# Editing a minibinder against an R3H domain-containing protein

Our starting design was a 63-residue minibinder of three helices, which laid its first two helices and their connecting loop against a largely helical face of an R3H domain-containing protein from Actinomycetota.

The target sequence: MSEEKELEQQGEIAADFIEEFLDVADLDGDLEIEFKKERVYISVQSDAKSNLGKISDPDTVEAVQELARLAVQAKTGEMSRLILDIGGSRQAKTDKLKQLVERTIEKLEESDSEQHLKPMTSYDRKQVHDMVSEAGFVSESEGQGRDRHIVVRKP

The starting binder: SDDDEDSVLRIARKALRILIEIFPGLIEWVERVGKELSSDPEFVEEEVEDLEEAAAEVARRRQ

A model of the two together, with the target as the first chain:
């Protein structure tokens, strides 16, 4: 079976699993399936009135993703490299961090004092560092353990 | 290998537990999926009992 046929089979099995889950959970969602570079991407979207928000939490999305991957493995013998997004959950977190950076820069421009952000995870700090750099400002991580946080400064 | 099977069961159990915490009414679907994913037509009875108790606990907390 060609690699393209294998991805199409994986996508069909994964989509069927996710659609069955949405049906039994009485959730409204539309699936979009893409095949890129040996991966299946499935996005579940709905309008703002949908109850899809019940499952857009990252841990819940990961749970559905892992079950869909296992469903593919059970039928094909191969573990899928499926990537699942539900309700734009990954983008929502990124948008919140972006708003934080924008507010921080506003405060920095209003004063001469550097801005200290609340402690956050290493993953979130990496995203914030990238956002600050893209905005033309400077940032460093300071502190240790639970106190480790970002400091933003003018260039 | 036996490590791969243990990993499948561990992943499935964690994921199904997460879903039953949100949708306790899906217990029949969850049990069927667990049996299918484990490749065991007699999905371990202890796992089923744990999932049923989790669903009941969630239902009690929501009253």

The binder's first helix ran along the target's Thr60, Ala63, Glu66, Leu67 and Leu70. Its loop reached the patch around the target's Phe21 and Ala25, and its second helix crossed the target's Val24, Glu20 and Phe17 on the way to Leu70 and Ala71.

All the structures and binding effects here were computed rather than measured, and they may be mistaken. In each round, a script edited the best design so far, which we will call the parent. Edits were carried forward only where we say so.

## 1. Positions 8, 15 and 23

We began with three binder edits: valine 8 to alanine, alanine 15 to valine and phenylalanine 23 to aspartate. Val8 had touched the target's Leu70, Ala15 its Ala63 and Leu67, and Phe23 its Phe21, Ala25, Leu27, Lys54 and Ile55.

The modelled interface deteriorated sharply, and no reliable pose emerged. A charge in that mostly hydrophobic pocket was a natural suspect, though crowding at position 15 could also have contributed.

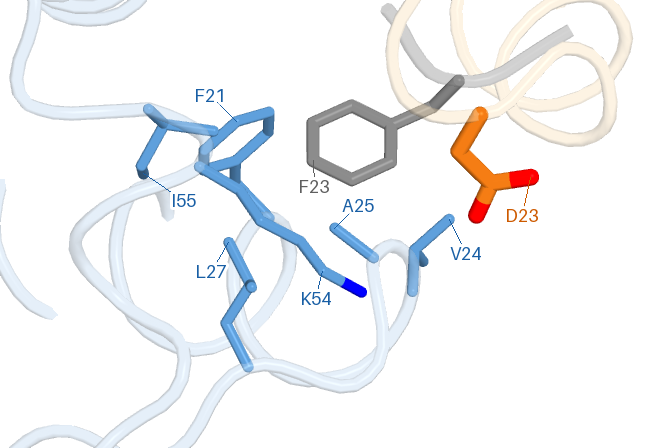
Phenylalanine 23 to aspartate near the target's Phe21, Leu27 and Ile55, with the old side chain gray, the new one orange and target residues blue, as in all the close-ups. Throughout, dashed lines are the polar contacts of just the one model drawn; the text follows the consensus of the predictions, so the two can differ.

## 2. Position 29

Next came tryptophan 29 to phenylalanine, in the binder's second helix. The tryptophan had spread over the target's Phe17, Glu20, Phe21 and Val24.

The calculation strongly disfavored this edit and could not place the binder with confidence. Being aromatic was apparently not enough; the patch probably needed the breadth of tryptophan's double ring.

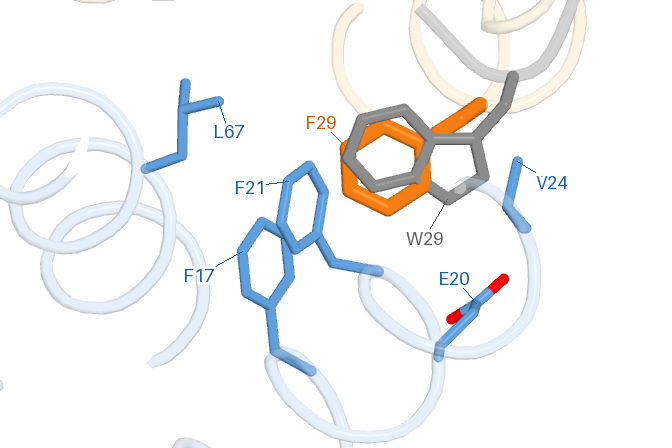
Tryptophan 29 to phenylalanine beside the target's Phe17, Glu20, Phe21 and Val24.

## 3. Position 30

One residue along, the edit was valine 30 to alanine. The valine had made no lasting contact with the target.

Predicted affinity increased, and this design became the parent. Ala30 also stayed off the interface, but the binder's Leu19 now reached the target's Val64. Perhaps the smaller side chain let the binder's helices settle differently.

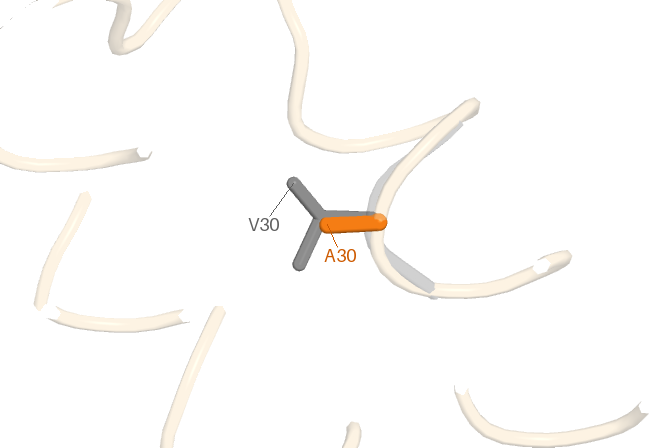
Valine 30 to alanine, with no target residue close enough to draw.

## 4. Position 3

Near the binder's amino terminus, aspartate 3 to glutamate lengthened a side chain that had no steady partner on the target.

Predicted affinity stayed about the same, and the parent was kept. The glutamate found no steady partner either, as might be expected of a similar residue outside the interface.

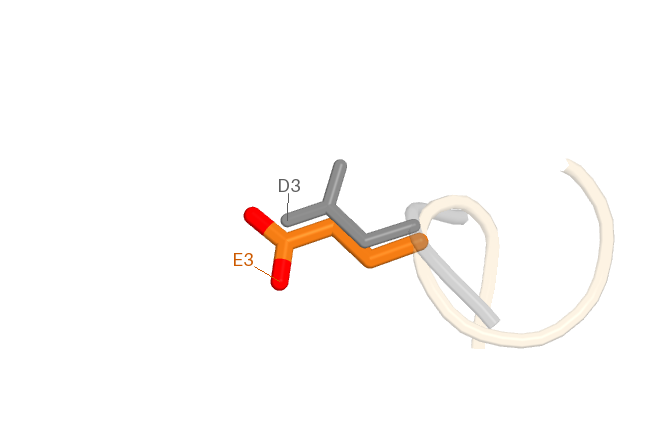
Aspartate 3 to glutamate, with no target residue within drawing range.

## 5. Positions 11 and 54

This round paired isoleucine 11 to arginine with alanine 54 to valine. Ile11 had rested against the target's Glu66 and Leu70, while Ala54, in the binder's third helix, lay off the interface.

The modelled interface improved, and both edits were carried forward. Arg11 kept the old packing and added a salt bridge to Glu66, though the binder's Leu37 lost the target's Ala71. Val54 made no steady contact. Arginine's greasy stem and charged tip plausibly suited a leucine beside a glutamate, but neither edit was tested alone.

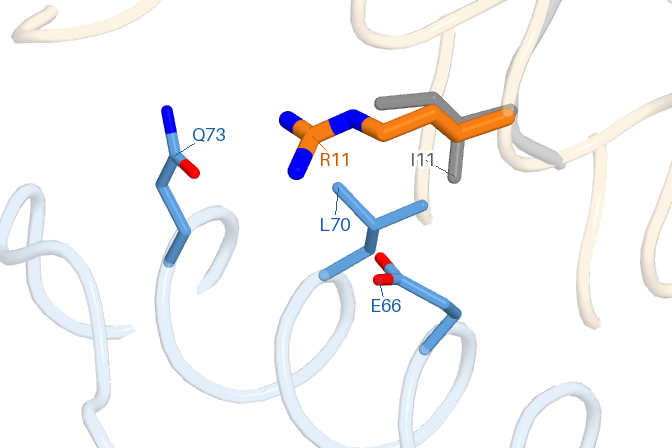
Isoleucine 11 to arginine beside the target's Glu66, Leu70 and Gln73.

## 6. Positions 3, 18 and 26

Aspartate 3 to glutamate returned, joined by isoleucine 18 to phenylalanine and leucine 26 to methionine. Asp3 had only grazed the target's Gln73 and Met79, Ile18 had touched its Ala63, and Leu26 had covered its Phe21, Val24 and Ala25.

The variant underperformed in silico. Glu3 and Met26 kept their predecessors' partners, while Phe18 shifted to the target's Asp59 and Thr60. The binder's Phe23 lost its hold on the target's Phe21, Ala25 and Leu27, so one or both hydrophobic edits may have unseated the loop.

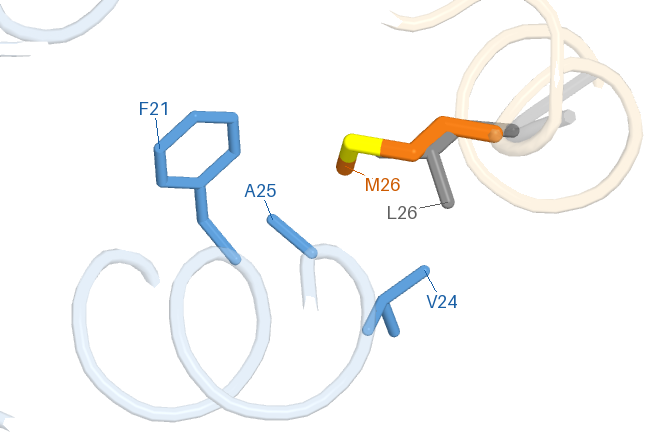
Leucine 26 to methionine against the target's Phe21, Val24 and Ala25.

## 7. Positions 8 and 14

Here the binder's first helix received valine 8 to methionine and lysine 14 to glutamate. Val8 had leaned on the target's Leu70, and Lys14 had no steady contact.

Predicted affinity decreased steeply. Met8 touched both Leu70 and Gln73 on the target, the binder's Leu37 regained the target's Ala71, and Glu14 stayed clear. Those gains did not explain the result, and either the longer side chain or the charge reversal could have been responsible.

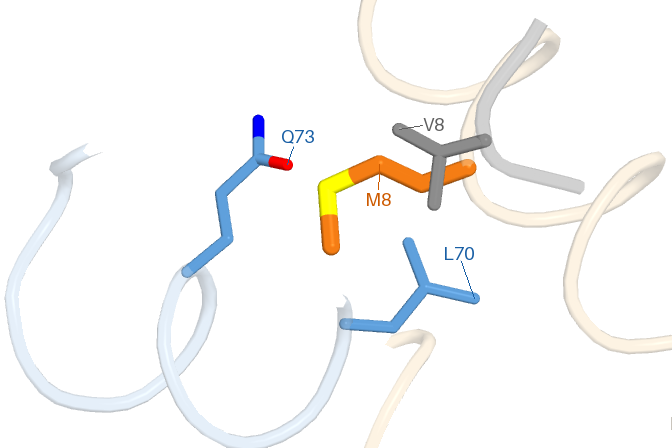
Valine 8 to methionine near the target's Leu70 and Gln73.

## 8. Positions 1, 11 and 15

The edits were serine 1 to asparagine, arginine 11 to asparagine and alanine 15 to tyrosine. Ser1 had been free of the target, Arg11 had engaged its Glu66 and Leu70, and Ala15 had sat against its Ala63 and Leu67.

This combination was heavily disfavored by the calculation. Neither asparagine held a contact, so the salt bridge was gone. Tyr15 touched the target's Ala63, Glu66 and Leu67, but its bulk may have been awkward where the helices approached closely. The two likely costs could not be separated.

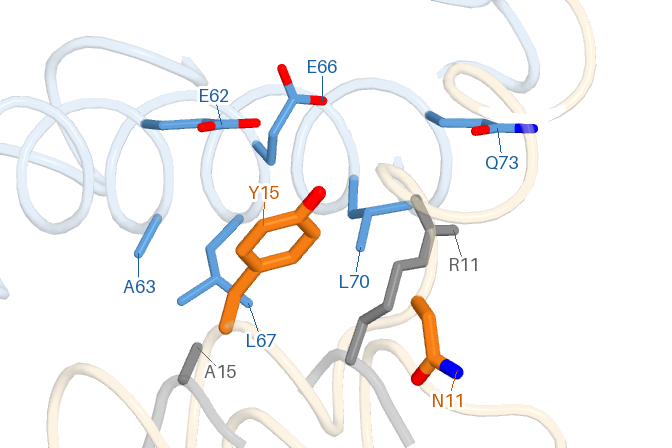
Alanine 15 to tyrosine and arginine 11 to asparagine along the target's Ala63, Glu66, Leu67 and Leu70.

## 9. Position 8

Valine 8 to methionine was then made alone, again replacing the binder side chain that rested on the target's Leu70.

The design fell far below the parent in silico. Met8 reached the target's Leu70, Gln73 and Ala74, and the binder's Leu37 recovered the target's Ala71. Methionine was thus enough to cause a large decline without the charge reversal of round 7. A long, flexible side chain may have fitted poorly here, although the contacts themselves showed no fault.

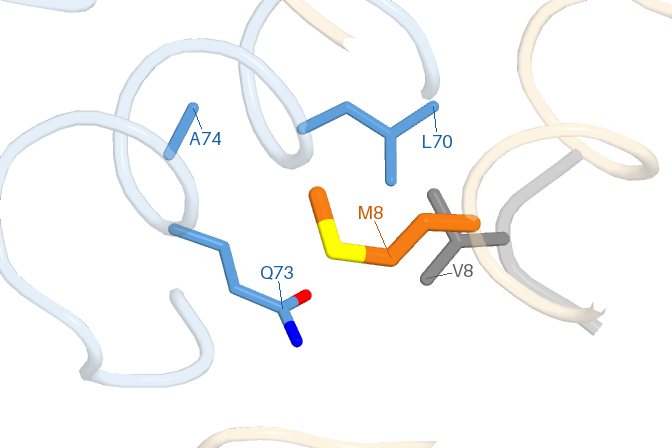
Valine 8 to methionine beside the target's Leu70, Gln73 and Ala74.

## 10. Positions 4, 43 and 59

This round combined aspartate 4 to glutamate in the binder's first helix with phenylalanine 43 to leucine and alanine 59 to arginine in its third. None of the old residues had a steady target contact.

The variant outperformed the parent in silico and replaced it, with all three edits. The new residues also stayed off the target, so contacts offered no explanation. An effect on the binder's own fold was possible, but no single edit could be credited.

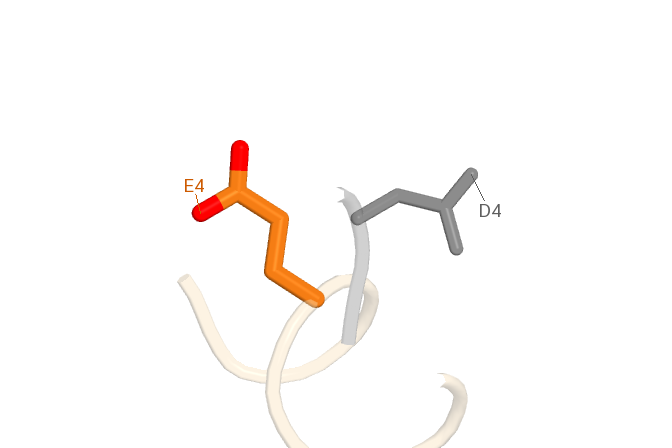
Aspartate 4 to glutamate, with the old binder laid onto the new pose and no target residue near enough to draw.

## 11. Position 29

We returned to the binder residue covering the target's Phe17, Glu20, Phe21 and Val24, this time with tryptophan 29 to histidine.

Predicted affinity dropped drastically, with no dependable pose. Histidine offered a ring nitrogen, as tryptophan did, but was smaller and more polar. Together with round 2, this suggested a need for broad hydrophobic coverage.

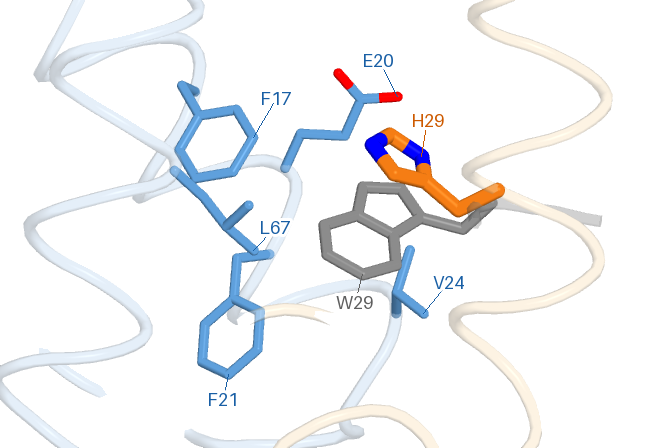
Tryptophan 29 to histidine by the target's Phe17, Glu20, Phe21 and Val24.

## 12. Positions 16, 19 and 23

The binder next received leucine 16 to isoleucine, leucine 19 to aspartate and phenylalanine 23 to arginine. Leu16 had touched the target's Leu67, Leu19 its Phe21, Ala63 and Val64, and Phe23 the pocket that included its Leu27 and Ile55.

The calculation strongly disfavored the set and found no convincing arrangement for the complex. Stripping water from charges on such a greasy surface was probably costly, though the individual effects remained unknown.

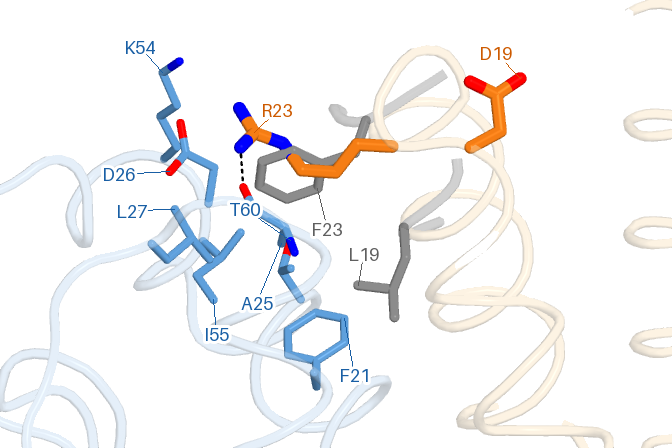
Phenylalanine 23 to arginine and leucine 19 to aspartate near the target's Phe21, Leu27, Ile55 and Thr60.

## 13. Positions 12 and 18

Alanine 12 to aspartate came with isoleucine 18 to serine. Ala12 had brushed the target's Leu67 and Leu70, and Ile18 had lain against its Ala63.

The modelled interface deteriorated severely, leaving the binder's position uncertain. Aspartate would have brought a charge close to leucines, and serine would have given up hydrophobic packing; either might have mattered.

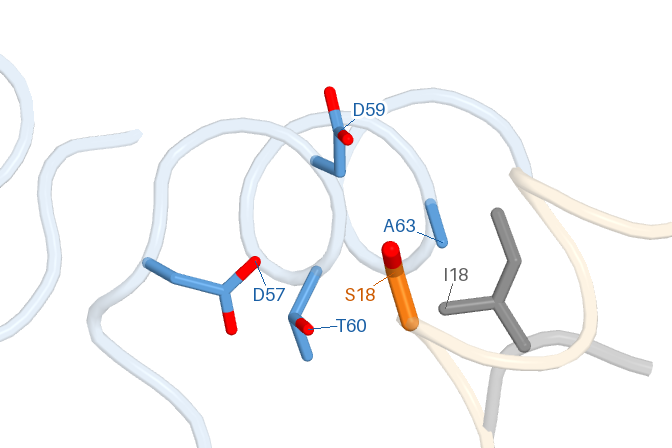
Isoleucine 18 to serine near the target's Asp59, Thr60 and Ala63, with the variant laid onto the parent's pose.

## 14. Positions 36 and 37

Further along the binder's second helix, the edits were glutamate 36 to serine and leucine 37 to aspartate. Glu36 had skimmed the target's Ala74, while Leu37 had pressed on its Leu70.

A large decrease in predicted affinity followed, and no trustworthy pose was found. Trading a hydrophobic contact for a charge seemed the likelier cause, though both new residues were also weaker helix formers.

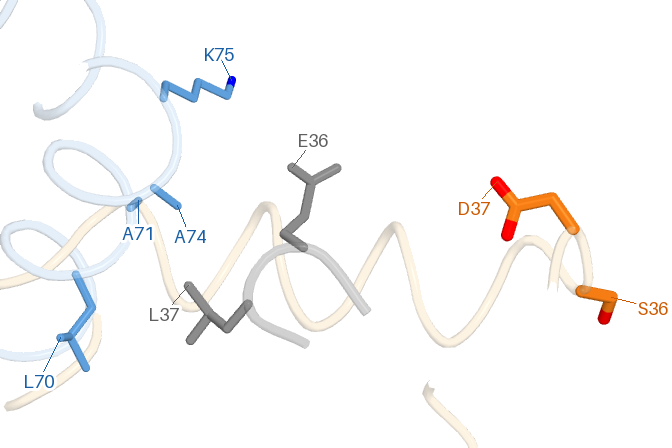
Leucine 37 to aspartate and glutamate 36 to serine near the target's Leu70, Ala71 and Ala74, with the variant laid onto the parent's pose.

## 15. Positions 12, 29 and 37

These edits were alanine 12 to tryptophan, tryptophan 29 to isoleucine and leucine 37 to glycine. Ala12 had lightly met the target's Leu67 and Leu70, Trp29 had covered its patch from Phe17 to Val24, and Leu37 had touched its Leu70.

The design underperformed by a wide margin in silico. Trp12 met the target's Leu70, but Ile29 kept only its Glu20 and Val24, and Gly37 scarcely reached its Ala74. The binder's Val8 and Leu16 lost their partners, while its Leu19 and Val33 found new ones. This rearrangement apparently could not replace the lost aromatic packing and leucine contact.

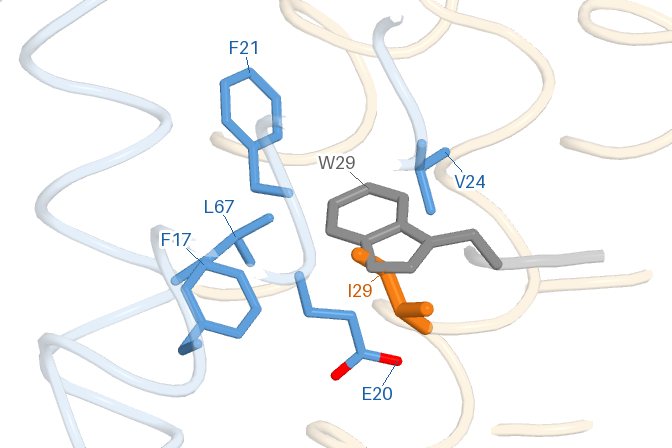
Tryptophan 29 to isoleucine beside the target's Phe17, Glu20, Phe21 and Val24.

## 16. Positions 23, 29 and 47

Phenylalanine 23 to serine accompanied tryptophan 29 to histidine and glutamate 47 to phenylalanine. The binder's Phe23 and Trp29 had flanked the target's Phe21, while Glu47 lay off the interface.

The modelled interface deteriorated greatly. Ser23 retained only the target's Ala25, His29 touched its Val24 and hydrogen-bonded to its Glu20, and Phe47 made no steady contact. The binder's Val33 also lost the target's Phe17. The hydrogen bond seemed poor compensation for so much lost packing, and histidine alone had already caused a large decline.

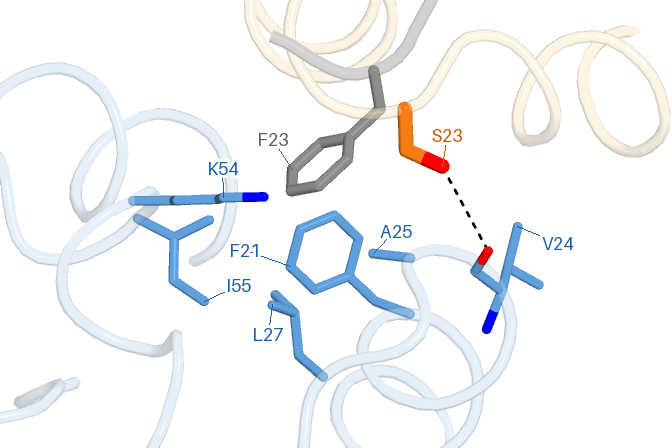
Phenylalanine 23 to serine among the target's Phe21, Ala25, Leu27 and Ile55.

## 17. Position 37

Leucine 37 to asparagine changed only the binder's second-helix residue that lay against the target's Leu70.

This edit was strongly disfavored by the calculation, which gave no secure pose. Asparagine was uncharged and close to leucine in size, so the site probably required hydrophobic character, good helix formation or both. That reading also fitted the aspartate and glycine variants.

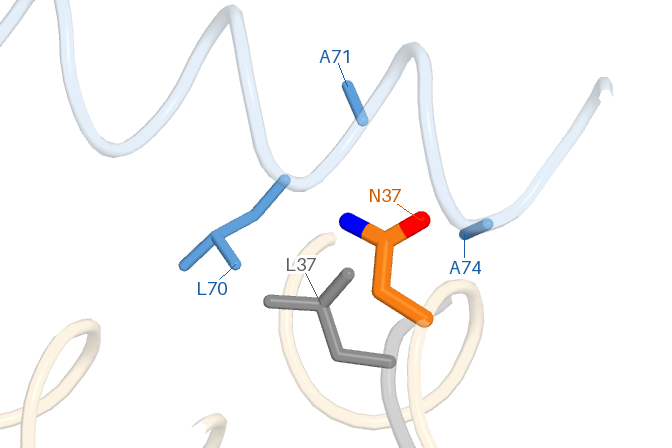
Leucine 37 to asparagine near the target's Leu70, Ala71 and Ala74.

## 18. Position 8

Valine 8 to alanine, first seen in round 1, now appeared alone. The valine had been resting on the target's Leu70.

Predicted affinity was essentially unchanged, and the parent stayed. Ala8 only just reached that leucine, suggesting that the contact contributed little. This position tolerated shrinking much better than lengthening, and the edit was probably not behind the decline in round 1.

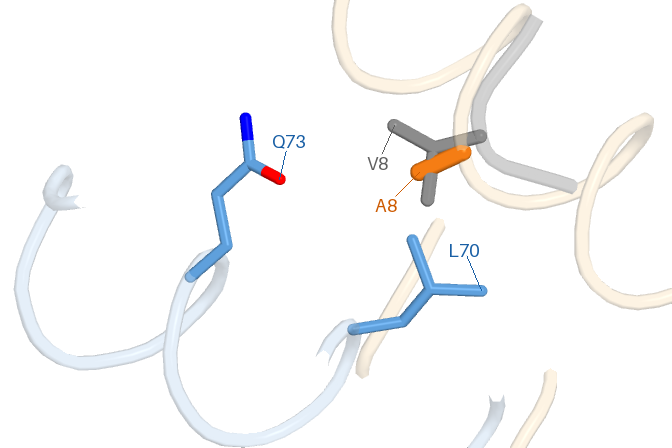
Valine 8 to alanine beside the target's Leu70 and Gln73.

## 19. Position 22

At the end of the binder's first helix, isoleucine 22 to glutamate replaced a side chain that had sat against the target's Thr60.

Predicted affinity decreased. Glu22 touched the target's Ile55 and Thr60 and made hydrogen bonds to its Thr60 and Ser56, including the serine's backbone. The binder's Ile18 and Leu19 gained contacts too, but its Phe23 lost the target's Leu27 and Lys54. Loosening that phenylalanine and partly burying a charge may have outweighed the gains.

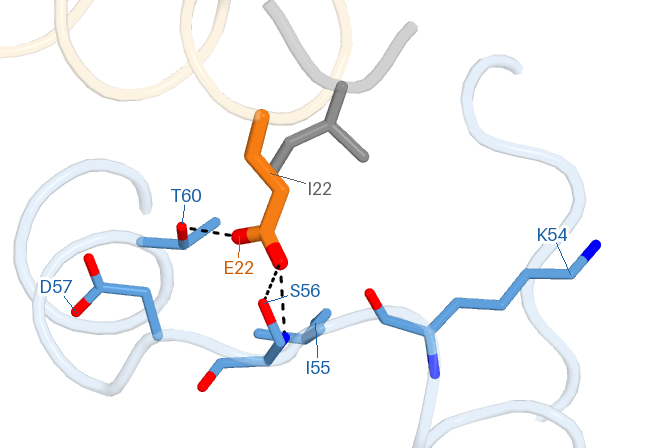
Isoleucine 22 to glutamate near the target's Ile55, Ser56 and Thr60.

## What this target wanted

The best design came from round 10. It carried valine 30 to alanine, isoleucine 11 to arginine, alanine 54 to valine, aspartate 4 to glutamate, phenylalanine 43 to leucine and alanine 59 to arginine. It far outperformed the start in silico, and its interface was predicted with confidence.

The final binder: SDDEEDSVLRRARKALRILIEIFPGLIEWAERVGKELSSDPELVEEEVEDLEEVAAEVRRRRQ

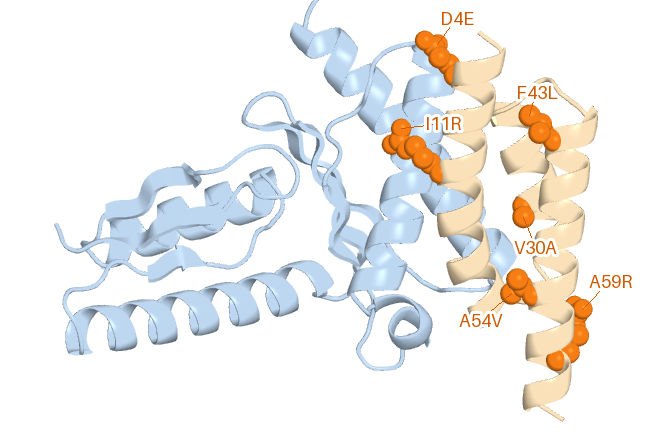
The final complex, with the target pale blue, the binder pale orange and the side chains that differ from the start as orange spheres.

The predictions favored a hydrophobic core with salt bridges at its edges. The clearest preferences were for the binder's Trp29 across the target's Phe17, Glu20, Phe21 and Val24, and for its Leu37 against the target's Leu70. The binder's Phe23 also appeared important in the pocket by the target's Leu27 and Ile55, although it was never edited alone.

Around these, the favored design kept aliphatic side chains at binder positions 16, 18, 19, 22, 26 and 33, and a small alanine at 15. Position 8 accepted valine or alanine. At the rim, the binder's Arg11 and Arg32 paired with the target's Glu66 and Glu20, respectively. Edits away from the interface could also help, for reasons that remained unclear.

The predictions argued against smaller residues at binder position 29, methionine at 8, and polar or charged residues in the hydrophobic core. Above all, they disfavored new contacts or hydrogen bonds that came at the expense of the existing aromatic packing.